Substitutions in a minibinder against a bacterial DNA methyltransferase

The target is a bacterial site-specific DNA-methyltransferase (adenine-specific).

Target sequence: MDALIGWIGGKRLLRKVIAPYVPKDITGFIEPFGGAAWMLLYKEKWAELEVYNDLDNRLVNLFLQVKYHPDELIKELDWLVASRKLFGDILKQEGLTEIQRAARFMFLITRSYGSKGDSFGISQKRGVSSMCNRLERIKELHKRLDMVIIENLSYEKVIEKYDTKSNFFYCDPPYMQGYTYENSKQFSHEDLCAKLKKIKGRFILSYDDNPEVLKLYKGFDIKHVTRTKGINRKQGKSEFKEVIIANFDLVESDQEIALTKAKTKVKTTRDIRGIS

Starting binder sequence: SVKFSEEEELAVDIILDDVSDYSGEAMQEALEEGLTLEELEAEFEAILRELQEYIEAHKDEFSDEAVDFMMDELDGVFAFTSFFGLEAYMKAQQ

Here is the predicted structure of the unmutated complex.
Amino acid sequence: MDALIGWIGGKRLLRKVIAPYVPKDITGFIEPFGGAAWMLLYKEKWAELEVYNDLDNRLVNLFLQVKYHPDELIKELDWLVASRKLFGDILKQEGLTEIQRAARFMFLITRSYGSKGDSFGISQKRGVSSMCNRLERIKELHKRLDMVIIENLSYEKVIEKYDTKSNFFYCDPPYMQGYTYENSKQFSHEDLCAKLKKIKGRFILSYDDNPEVLKLYKGFDIKHVTRTKGINRKQGKSEFKEVIIANFDLVESDQEIALTKAKTKVKTTRDIRGIS
Amino acid sequence: SVKFSEEEELAVDIILDDVSDYSGEAMQEALEEGLTLEELEAEFEAILRELQEYIEAHKDEFSDEAVDFMMDELDGVFAFTSFFGLEAYMKAQQ
Repeated sequence: MDALIGWIGGKRLLRKVIAPYVPKDITGFIEPFGGAAWMLLYKEKWAELEVYNDLDNRLVNLFLQVKYHPDELIKELDWLVASRKLFGDILKQEGLTEIQRAARFMFLITRSYGSKGDSFGISQKRGVSSMCNRLERIKELHKRLDMVIIENLSYEKVIEKYDTKSNFFYCDPPYMQGYTYENSKQFSHEDLCAKLKKIKGRFILSYDDNPEVLKLYKGFDIKHVTRTKGINRKQGKSEFKEVIIANFDLVESDQEIALTKAKTKVKTTRDIRGIS
Repeated sequence: SVKFSEEEELAVDIILDDVSDYSGEAMQEALEEGLTLEELEAEFEAILRELQEYIEAHKDEFSDEAVDFMMDELDGVFAFTSFFGLEAYMKAQQ
């Protein structure tokens, strides 16, 4: 299942690499840094207990409204059809219901529009089509979330709440070389590492392939994942390098077969993009 | 939602991750430079055009439905074209 919203730095390929490594003998699957729920939504069900957590109130509220009030959310989104004045008013409104807040948050994330060539690059007609596709995803996501527990806690608290030997945690924290706004003041990569060293359950952690990350997690099982970028803002092509880190052996399994298939498909896609 | 073959889905995923990474680099640079709303608008329009051309360069290898899906996902990445959306979008990445 695709994510409900498009995010910068998508996990479409990385989740395919990670999924075969997720242990099959788990009672619970927990995402402390839920985000768009890329891993949670990769399968119809990971475990009997599934937990989505995020610190961002707006994102959690969106998932809560999809889970409990999908028809009302869909109705609100239908009425947010592209309008320049309405878009401006959305940014300034107060006193909204939680359903209205979720709809406006999703609208801001998934749409833009313009009038008479004042578009921020997205036509009003295309924006309407994209919204219809998002509405269909809401119905599917509602079904998927039926038995999923949605938390709005710090990652420390959700780990403490669900940490048992039989539970598995997928951790997708802010990357070390990612967006630097408030990152150093509000999130400690060292504190996360200290928490994960004491965990009873199993985890997989994704990070940028950065010397500081490798230093912090020395002694854990680490796999390097590299993807060639087909497009860059600067001169030339570059690679996007990530690591997956675990407190258990990332042994060969369905993952090796999946990587072989992905490599074959990546080569075919490179031919399509005119690499030759 | 739209359904593709496994081969087409993987190929779409490759393109959309490239688009998302490129957009992230652009938004991060714009935030660091402290662009005005007008400068952000012009920058994002230029980036959107580049990424539309990137997807268009692959159109002959995809179904019409897959091209439309990729263009809709590109629209979703650029939903934060107003100044008020950029900060919220960057926080949502965390």

Every structure and binding outcome here is computed, and none is measured.

1. Which word fits the predicted binding of the binder's alanine 79 to lysine mutant: stronger or weaker? Result: Far weaker. Ala79, on the binder's third helix, rests against target Ile109 and Thr110, whereas the mutant cannot be placed reliably on the target. A long, charged side chain probably does not fit here. The starting design remains the parent sequence, the best so far and the basis for the next mutant.

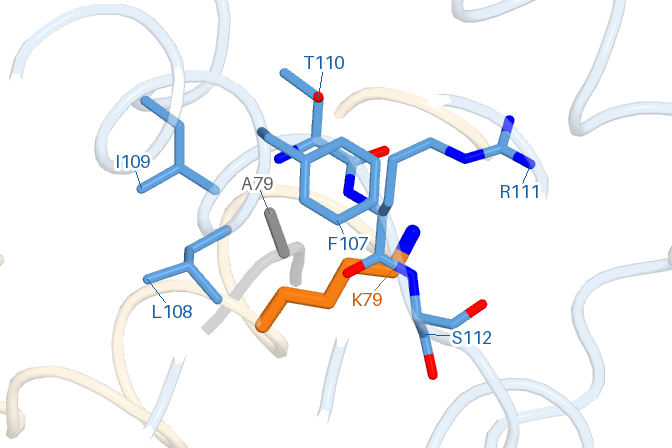
Alanine 79 to lysine near target Ile109 and Thr110, with the old side chain gray, the new one orange and target residues blue. Throughout, dashed lines are the polar contacts of just the one model drawn; some don't hold up in repeat predictions, and the text doesn't count them.

2. If the threonine 81 to valine mutant were built, would it outbind the parent sequence? Result: Probably not; it is predicted to fall short. Neither side chain keeps hold of the target, so direct contacts do not explain the decline. The binder shifts, and its Leu48 leaves target Ile122.

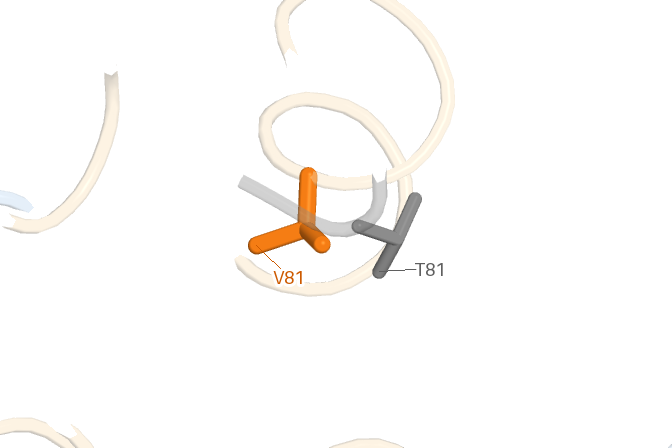
Threonine 81 to valine, with the old binder overlaid on the new pose and no target residue near enough to draw.

3. Would leucine 16 to valine, with alanine 79 to glycine, strengthen the binder's grip? Result: No, the modelled grip weakens. Val16 keeps leucine's contact with target Arg12 and adds target Trp38 as the binder moves. Gly79 only grazes the target around Ile109. Losing alanine's methyl group may loosen both the fit and the helix, but neither substitution is tested alone.

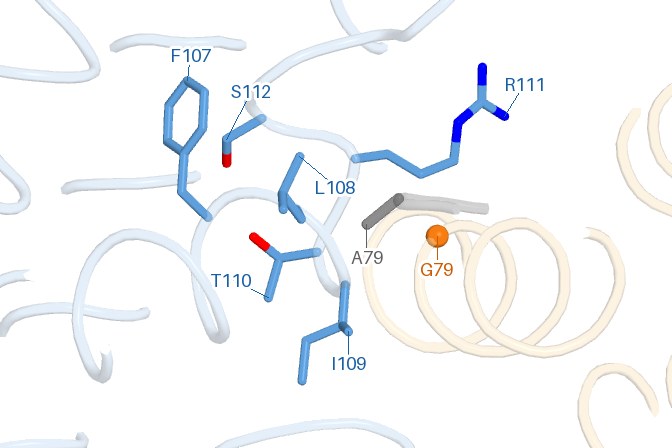
Alanine 79 to glycine beside target Leu108, Ile109 and Arg111.

4. If we introduce histidine 58 to asparagine, should we expect improvement? Result: Yes, a large one is predicted. Neither residue, on the second helix, touches the target consistently in these structures, so the benefit may be indirect. The binder resettles, with its Asp17 and Asp21 gaining hydrogen bonds to the target backbone at Lys11 and Gly10, respectively. This mutant becomes the parent sequence.

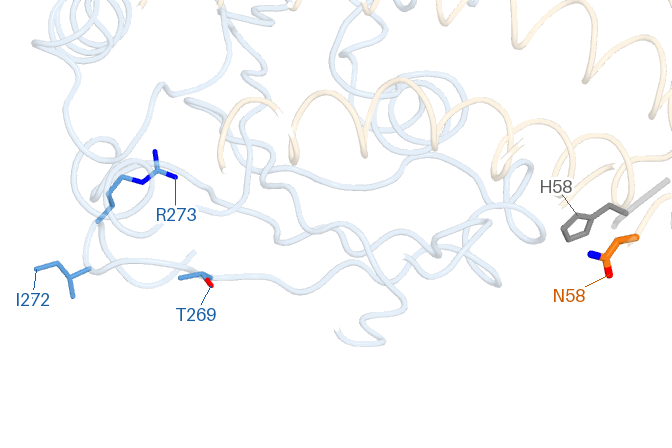
Histidine 58 to asparagine, with target Thr269, Ile272 and Arg273.

5. Frankly, is phenylalanine 80 to threonine, with phenylalanine 83 to tyrosine, bad news for binding? Result: No, good news: predicted binding rises. Phe80 lies against target Ile5, Gly6, Ile109 and Thr110, while the smaller Thr80 hydrogen-bonds to the backbone of Gly6 and Ile109. Tyr83 keeps target Ile109 and also reaches Leu108. A hydroxyl at 80 plausibly suits the exposed backbone, although the credit cannot be divided. Both substitutions join the parent sequence.

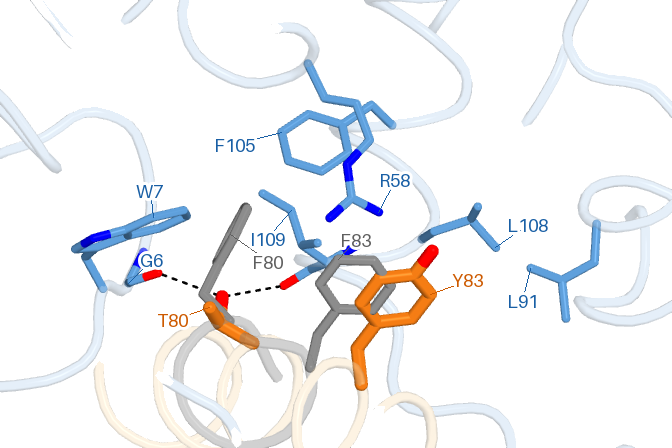
Phenylalanine 80 to threonine and phenylalanine 83 to tyrosine, near target Gly6, Trp7, Leu108 and Ile109.

6. Is predicted binding stronger or weaker for the serine 1 to glycine mutant? Result: Neither; about equal. Both residues merely brush target Glu140, suggesting that this end of the binder contributes little. Ser1 stays.

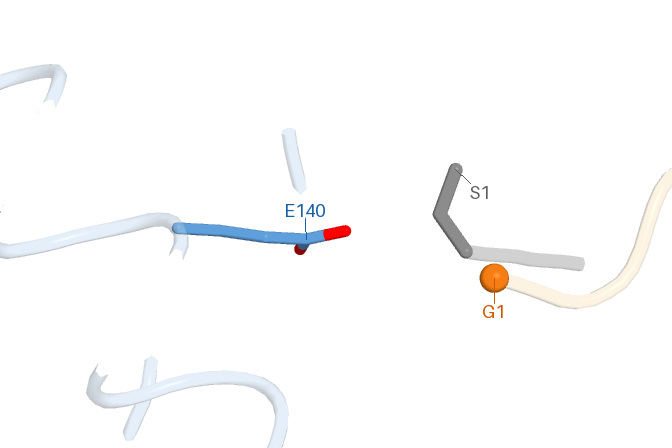
Serine 1 to glycine near target Glu140.

7. Assuming it were made, would the tyrosine 22 to arginine mutant beat the parent sequence? Result: Probably not; weaker binding is expected. Tyr22, on the first helix, lies along target Ile231, Asn232 and Arg233. Arginine hydrogen-bonds to the Ile231 backbone but brings its positive charge close to Arg233, and the binder shifts. Repulsion and the missing ring probably outweigh the new bond.

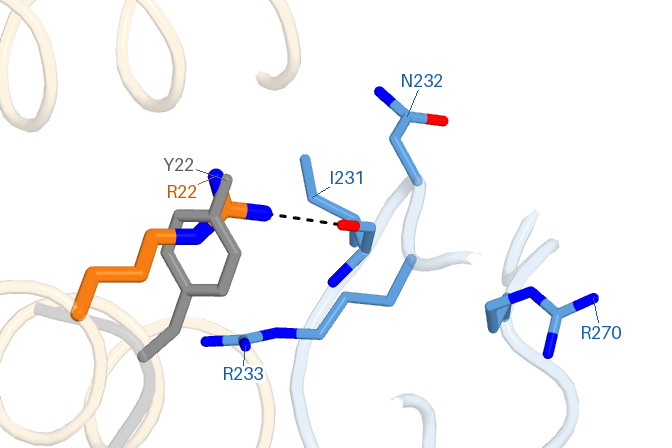
Tyrosine 22 to arginine beside target Ile231, Asn232 and Arg233.

8. Would tyrosine 54 to serine tighten the binder's hold? Result: No, it loosens the predicted hold. Tyr54 spans target Gly230, Ile231 and Val266, while serine reaches only Ile231. The large ring seems to bridge parts of the target that a short side chain cannot.

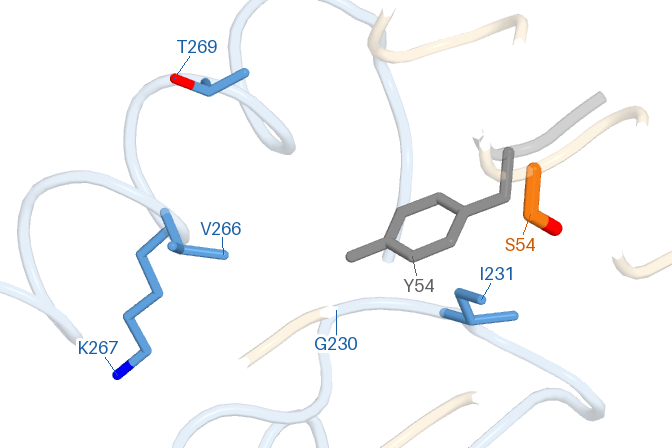
Tyrosine 54 to serine, with target Gly230, Ile231 and Val266.

9. Should we expect a better binder from glutamate 41 to alanine? Result: No, expect a decline. Glu41, on the second helix, sits against target Gly114, Ser115 and Phe120, hydrogen-bonding to the backbone and side chain of Ser115. Alanine touches target Tyr113 instead. Its methyl group cannot accept hydrogen bonds, which likely costs the binder an anchor on this loop.

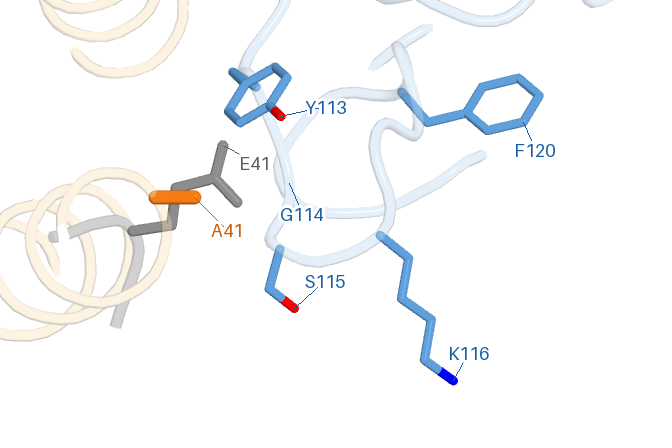
Glutamate 41 to alanine near target Tyr113, Ser115 and Phe120.

10. Does aspartate 72 to leucine spell trouble for binding? Result: No, the prediction is neutral. Asp72 forms a salt bridge with target Arg126 and a hydrogen bond with Asn133. Leucine instead leans on target Ser129 and Ser130, its backbone hydrogen-bonding to Ser130. The exchange appears to balance, and the parent sequence keeps aspartate.

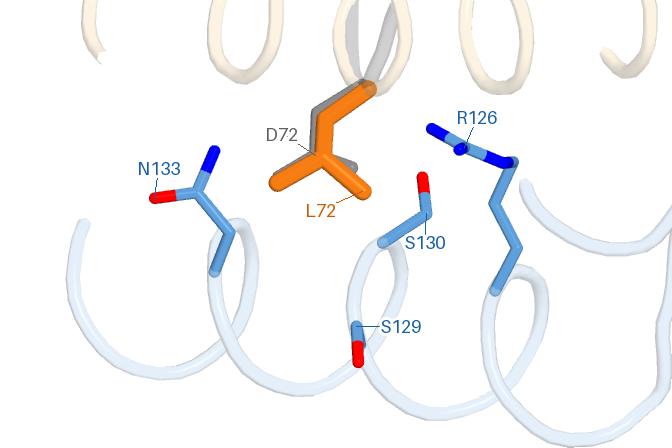
Aspartate 72 to leucine among target Arg126, Ser129, Ser130 and Asn133.

11. Stronger or weaker: what is the prediction for the asparagine 58 to tyrosine mutant? Result: Much weaker. In the current parent sequence, Asn58 now touches target Lys267 and hydrogen-bonds to its backbone. Tyrosine makes no lasting contact. Since histidine also does far worse than asparagine, a compact amide seems to suit this position better than a ring.

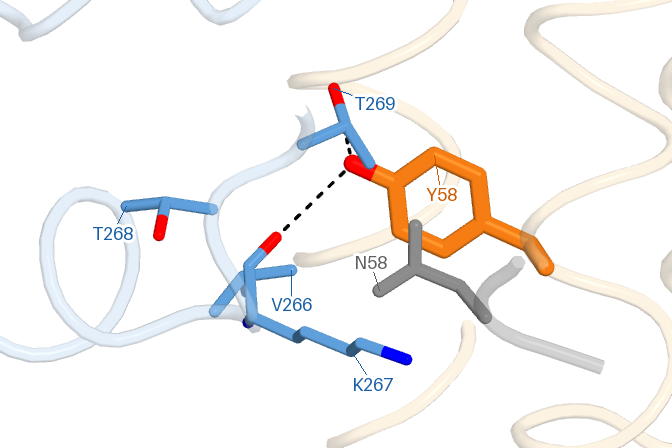
Asparagine 58 to tyrosine near target Val266, Lys267 and Thr268.

12. Would a mutant carrying alanine 57 to tyrosine and phenylalanine 78 to tryptophan outdo the parent sequence? Result: Probably not; its computed binding falls short. Ala57 hardly reaches target Lys267, and Tyr57 meets target Ile275. Phe78 nestles against target Ser112 and Phe120, which Trp78 gives up for a hydrogen bond to the target's Tyr113 backbone. Binder Glu41 also loses its bonds to target Ser115. The larger ring may disturb this region, but either substitution could be responsible.

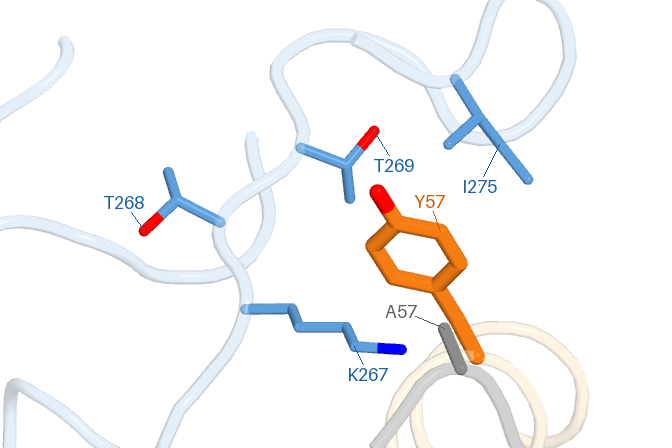
Alanine 57 to tyrosine, with target Lys267 and Ile275.

13. Would glutamate 41 to proline, plus glutamate 87 to alanine, strengthen the grip? Result: No, the predicted grip weakens sharply. Pro41 touches target Tyr113 and lacks the bonds to Ser115, while Ala87 loses glutamate's salt bridge with target Arg58. Proline may also distort the second helix. These effects cannot be separated here.

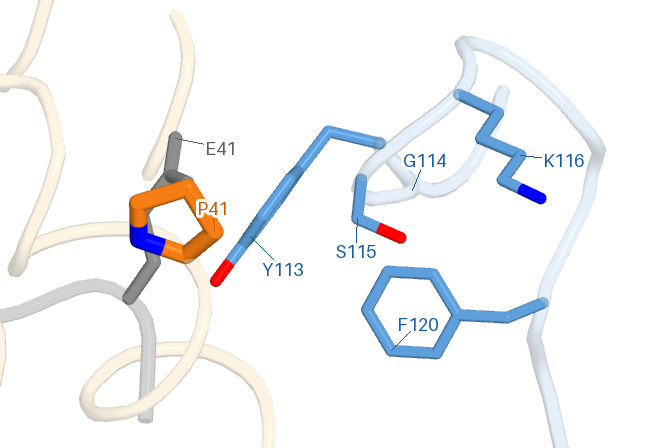
Glutamate 41 to proline beside target Tyr113, Gly114 and Ser115.

14. If we introduce glutamate 7 to glutamine and glutamate 41 to aspartate, should the binder improve? Result: No, a decline is expected. Binder position 7 has no stable contact either way. Asp41 preserves the hydrogen bonds to target Ser115 but loses Phe120, and the binder moves. Glutamate's length may therefore matter alongside its charge, though an effect of Gln7 is not excluded.

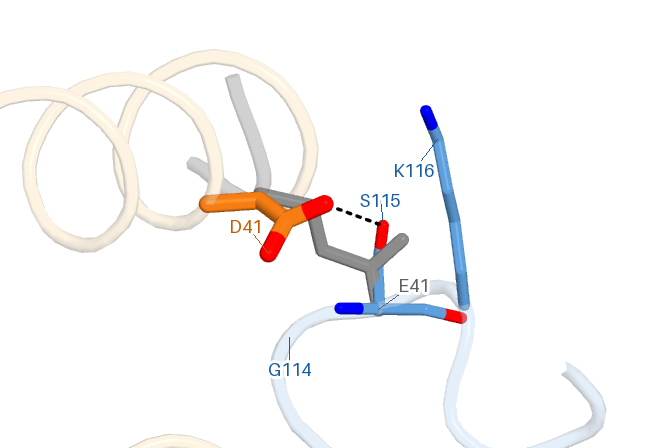
Glutamate 41 to aspartate near target Gly114, Ser115 and Lys116, with the old binder overlaid on the new pose.

15. Honestly, is phenylalanine 44 to glutamate, with alanine 79 to leucine, bad news? Result: Yes, modelled binding suffers. Phe44 presses against target Phe120, whereas glutamate finds no steady partner. Ala79 now fits against target Thr110, Arg111 and Ser112, and leucine loses Ser112 as the binder shifts. Lost aromatic contact, crowding at 79, or both could explain the result.

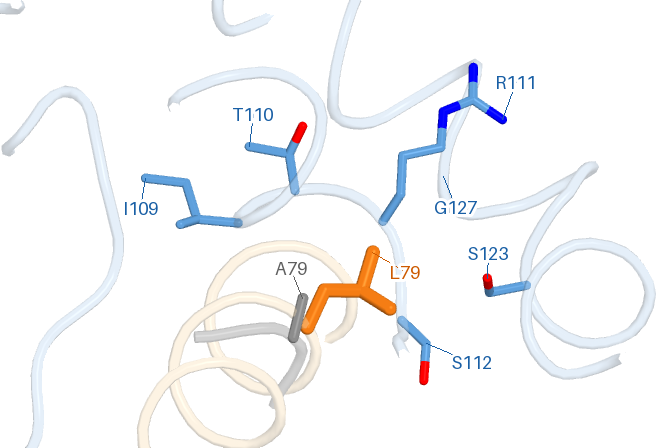
Alanine 79 to leucine beside target Thr110, Arg111 and Ser112.

16. With aspartate 21 to asparagine and glutamate 29 to aspartate, is predicted binding stronger or weaker? Result: Neither; roughly equal. Asn21 keeps target Phe240 but loses the salt bridge to target Arg227. Binder Asp17 picks up that arginine, perhaps compensating, while leaving target Arg12. Asp29 retains the salt bridge to target Arg233 without glutamate's close packing. Neither substitution is kept.

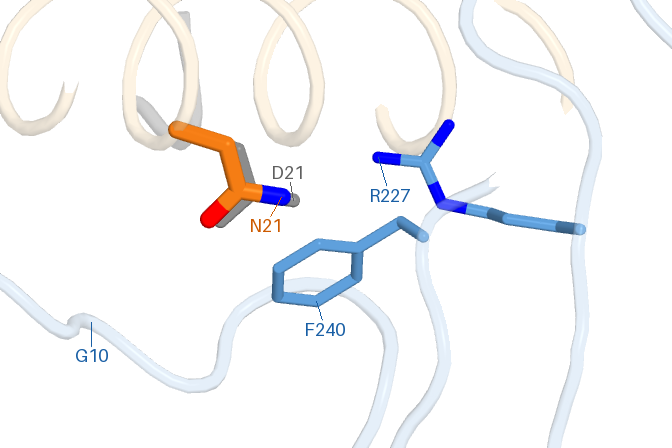
Aspartate 21 to asparagine among target Gly10, Arg227 and Phe240.

17. Would glutamine 28 to asparagine firm up the binder's hold? Result: No, predicted binding stays about where it is. Both amides touch target Tyr179 and hydrogen-bond to the Thr180 backbone. Asparagine adds a bond to that threonine's side chain, possibly offset by losses elsewhere. Gln28 stays.

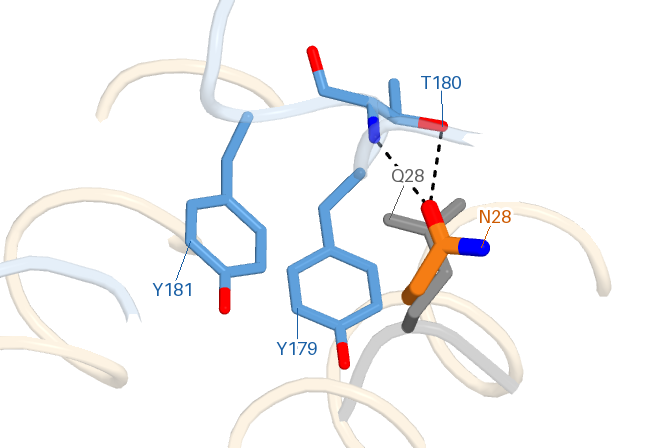
Glutamine 28 to asparagine near target Tyr179, Thr180 and Tyr181.

The best design overall carries histidine 58 to asparagine, phenylalanine 80 to threonine and phenylalanine 83 to tyrosine, and is predicted to bind far better than the starting design.

Final binder sequence: SVKFSEEEELAVDIILDDVSDYSGEAMQEALEEGLTLEELEAEFEAILRELQEYIEANKDEFSDEAVDFMMDELDGVFATTSYFGLEAYMKAQQ

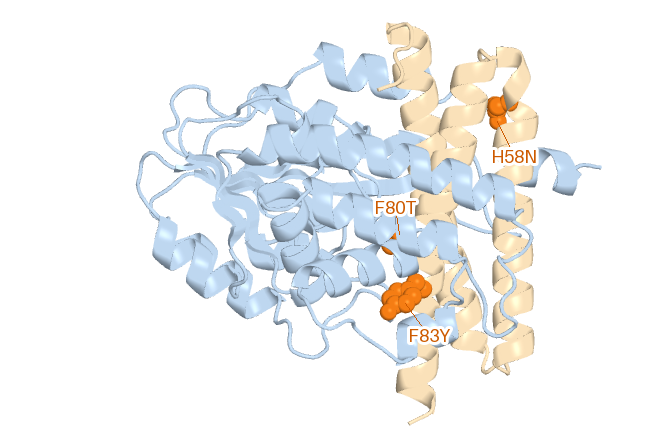
The final complex, with the target pale blue, the binder pale orange and the substituted side chains at 58, 80 and 83 as orange spheres.

On the binder's first helix, the predictions favor acidic side chains facing the target's positive charges: Asp13 with target Arg12 and Lys16, Asp18 with target Arg227, and an acid at 29 with target Arg233. They also favor tyrosines at binder positions 22 and 54, against the target loop around Ile231.

On the second helix, they favor a compact asparagine at 58 and a full-length glutamate at 41, which reaches target Ser115 and Phe120. On the third, they favor a small alanine at 79. Paired substitutions give less direct support for binder Thr80 and Tyr83 around target Ile109, binder Phe44 and Phe78 against target Phe120, and binder Glu87 opposite target Arg58.

The predictions argue against lysine at binder position 79, arginine at 22, rings at 58, and shorter side chains at 41 or 54. Positions 1, 21, 28, 29 and 72 tolerate the substitutions tried, but the decline with valine at 81 suggests that even a residue with no steady target contact can matter.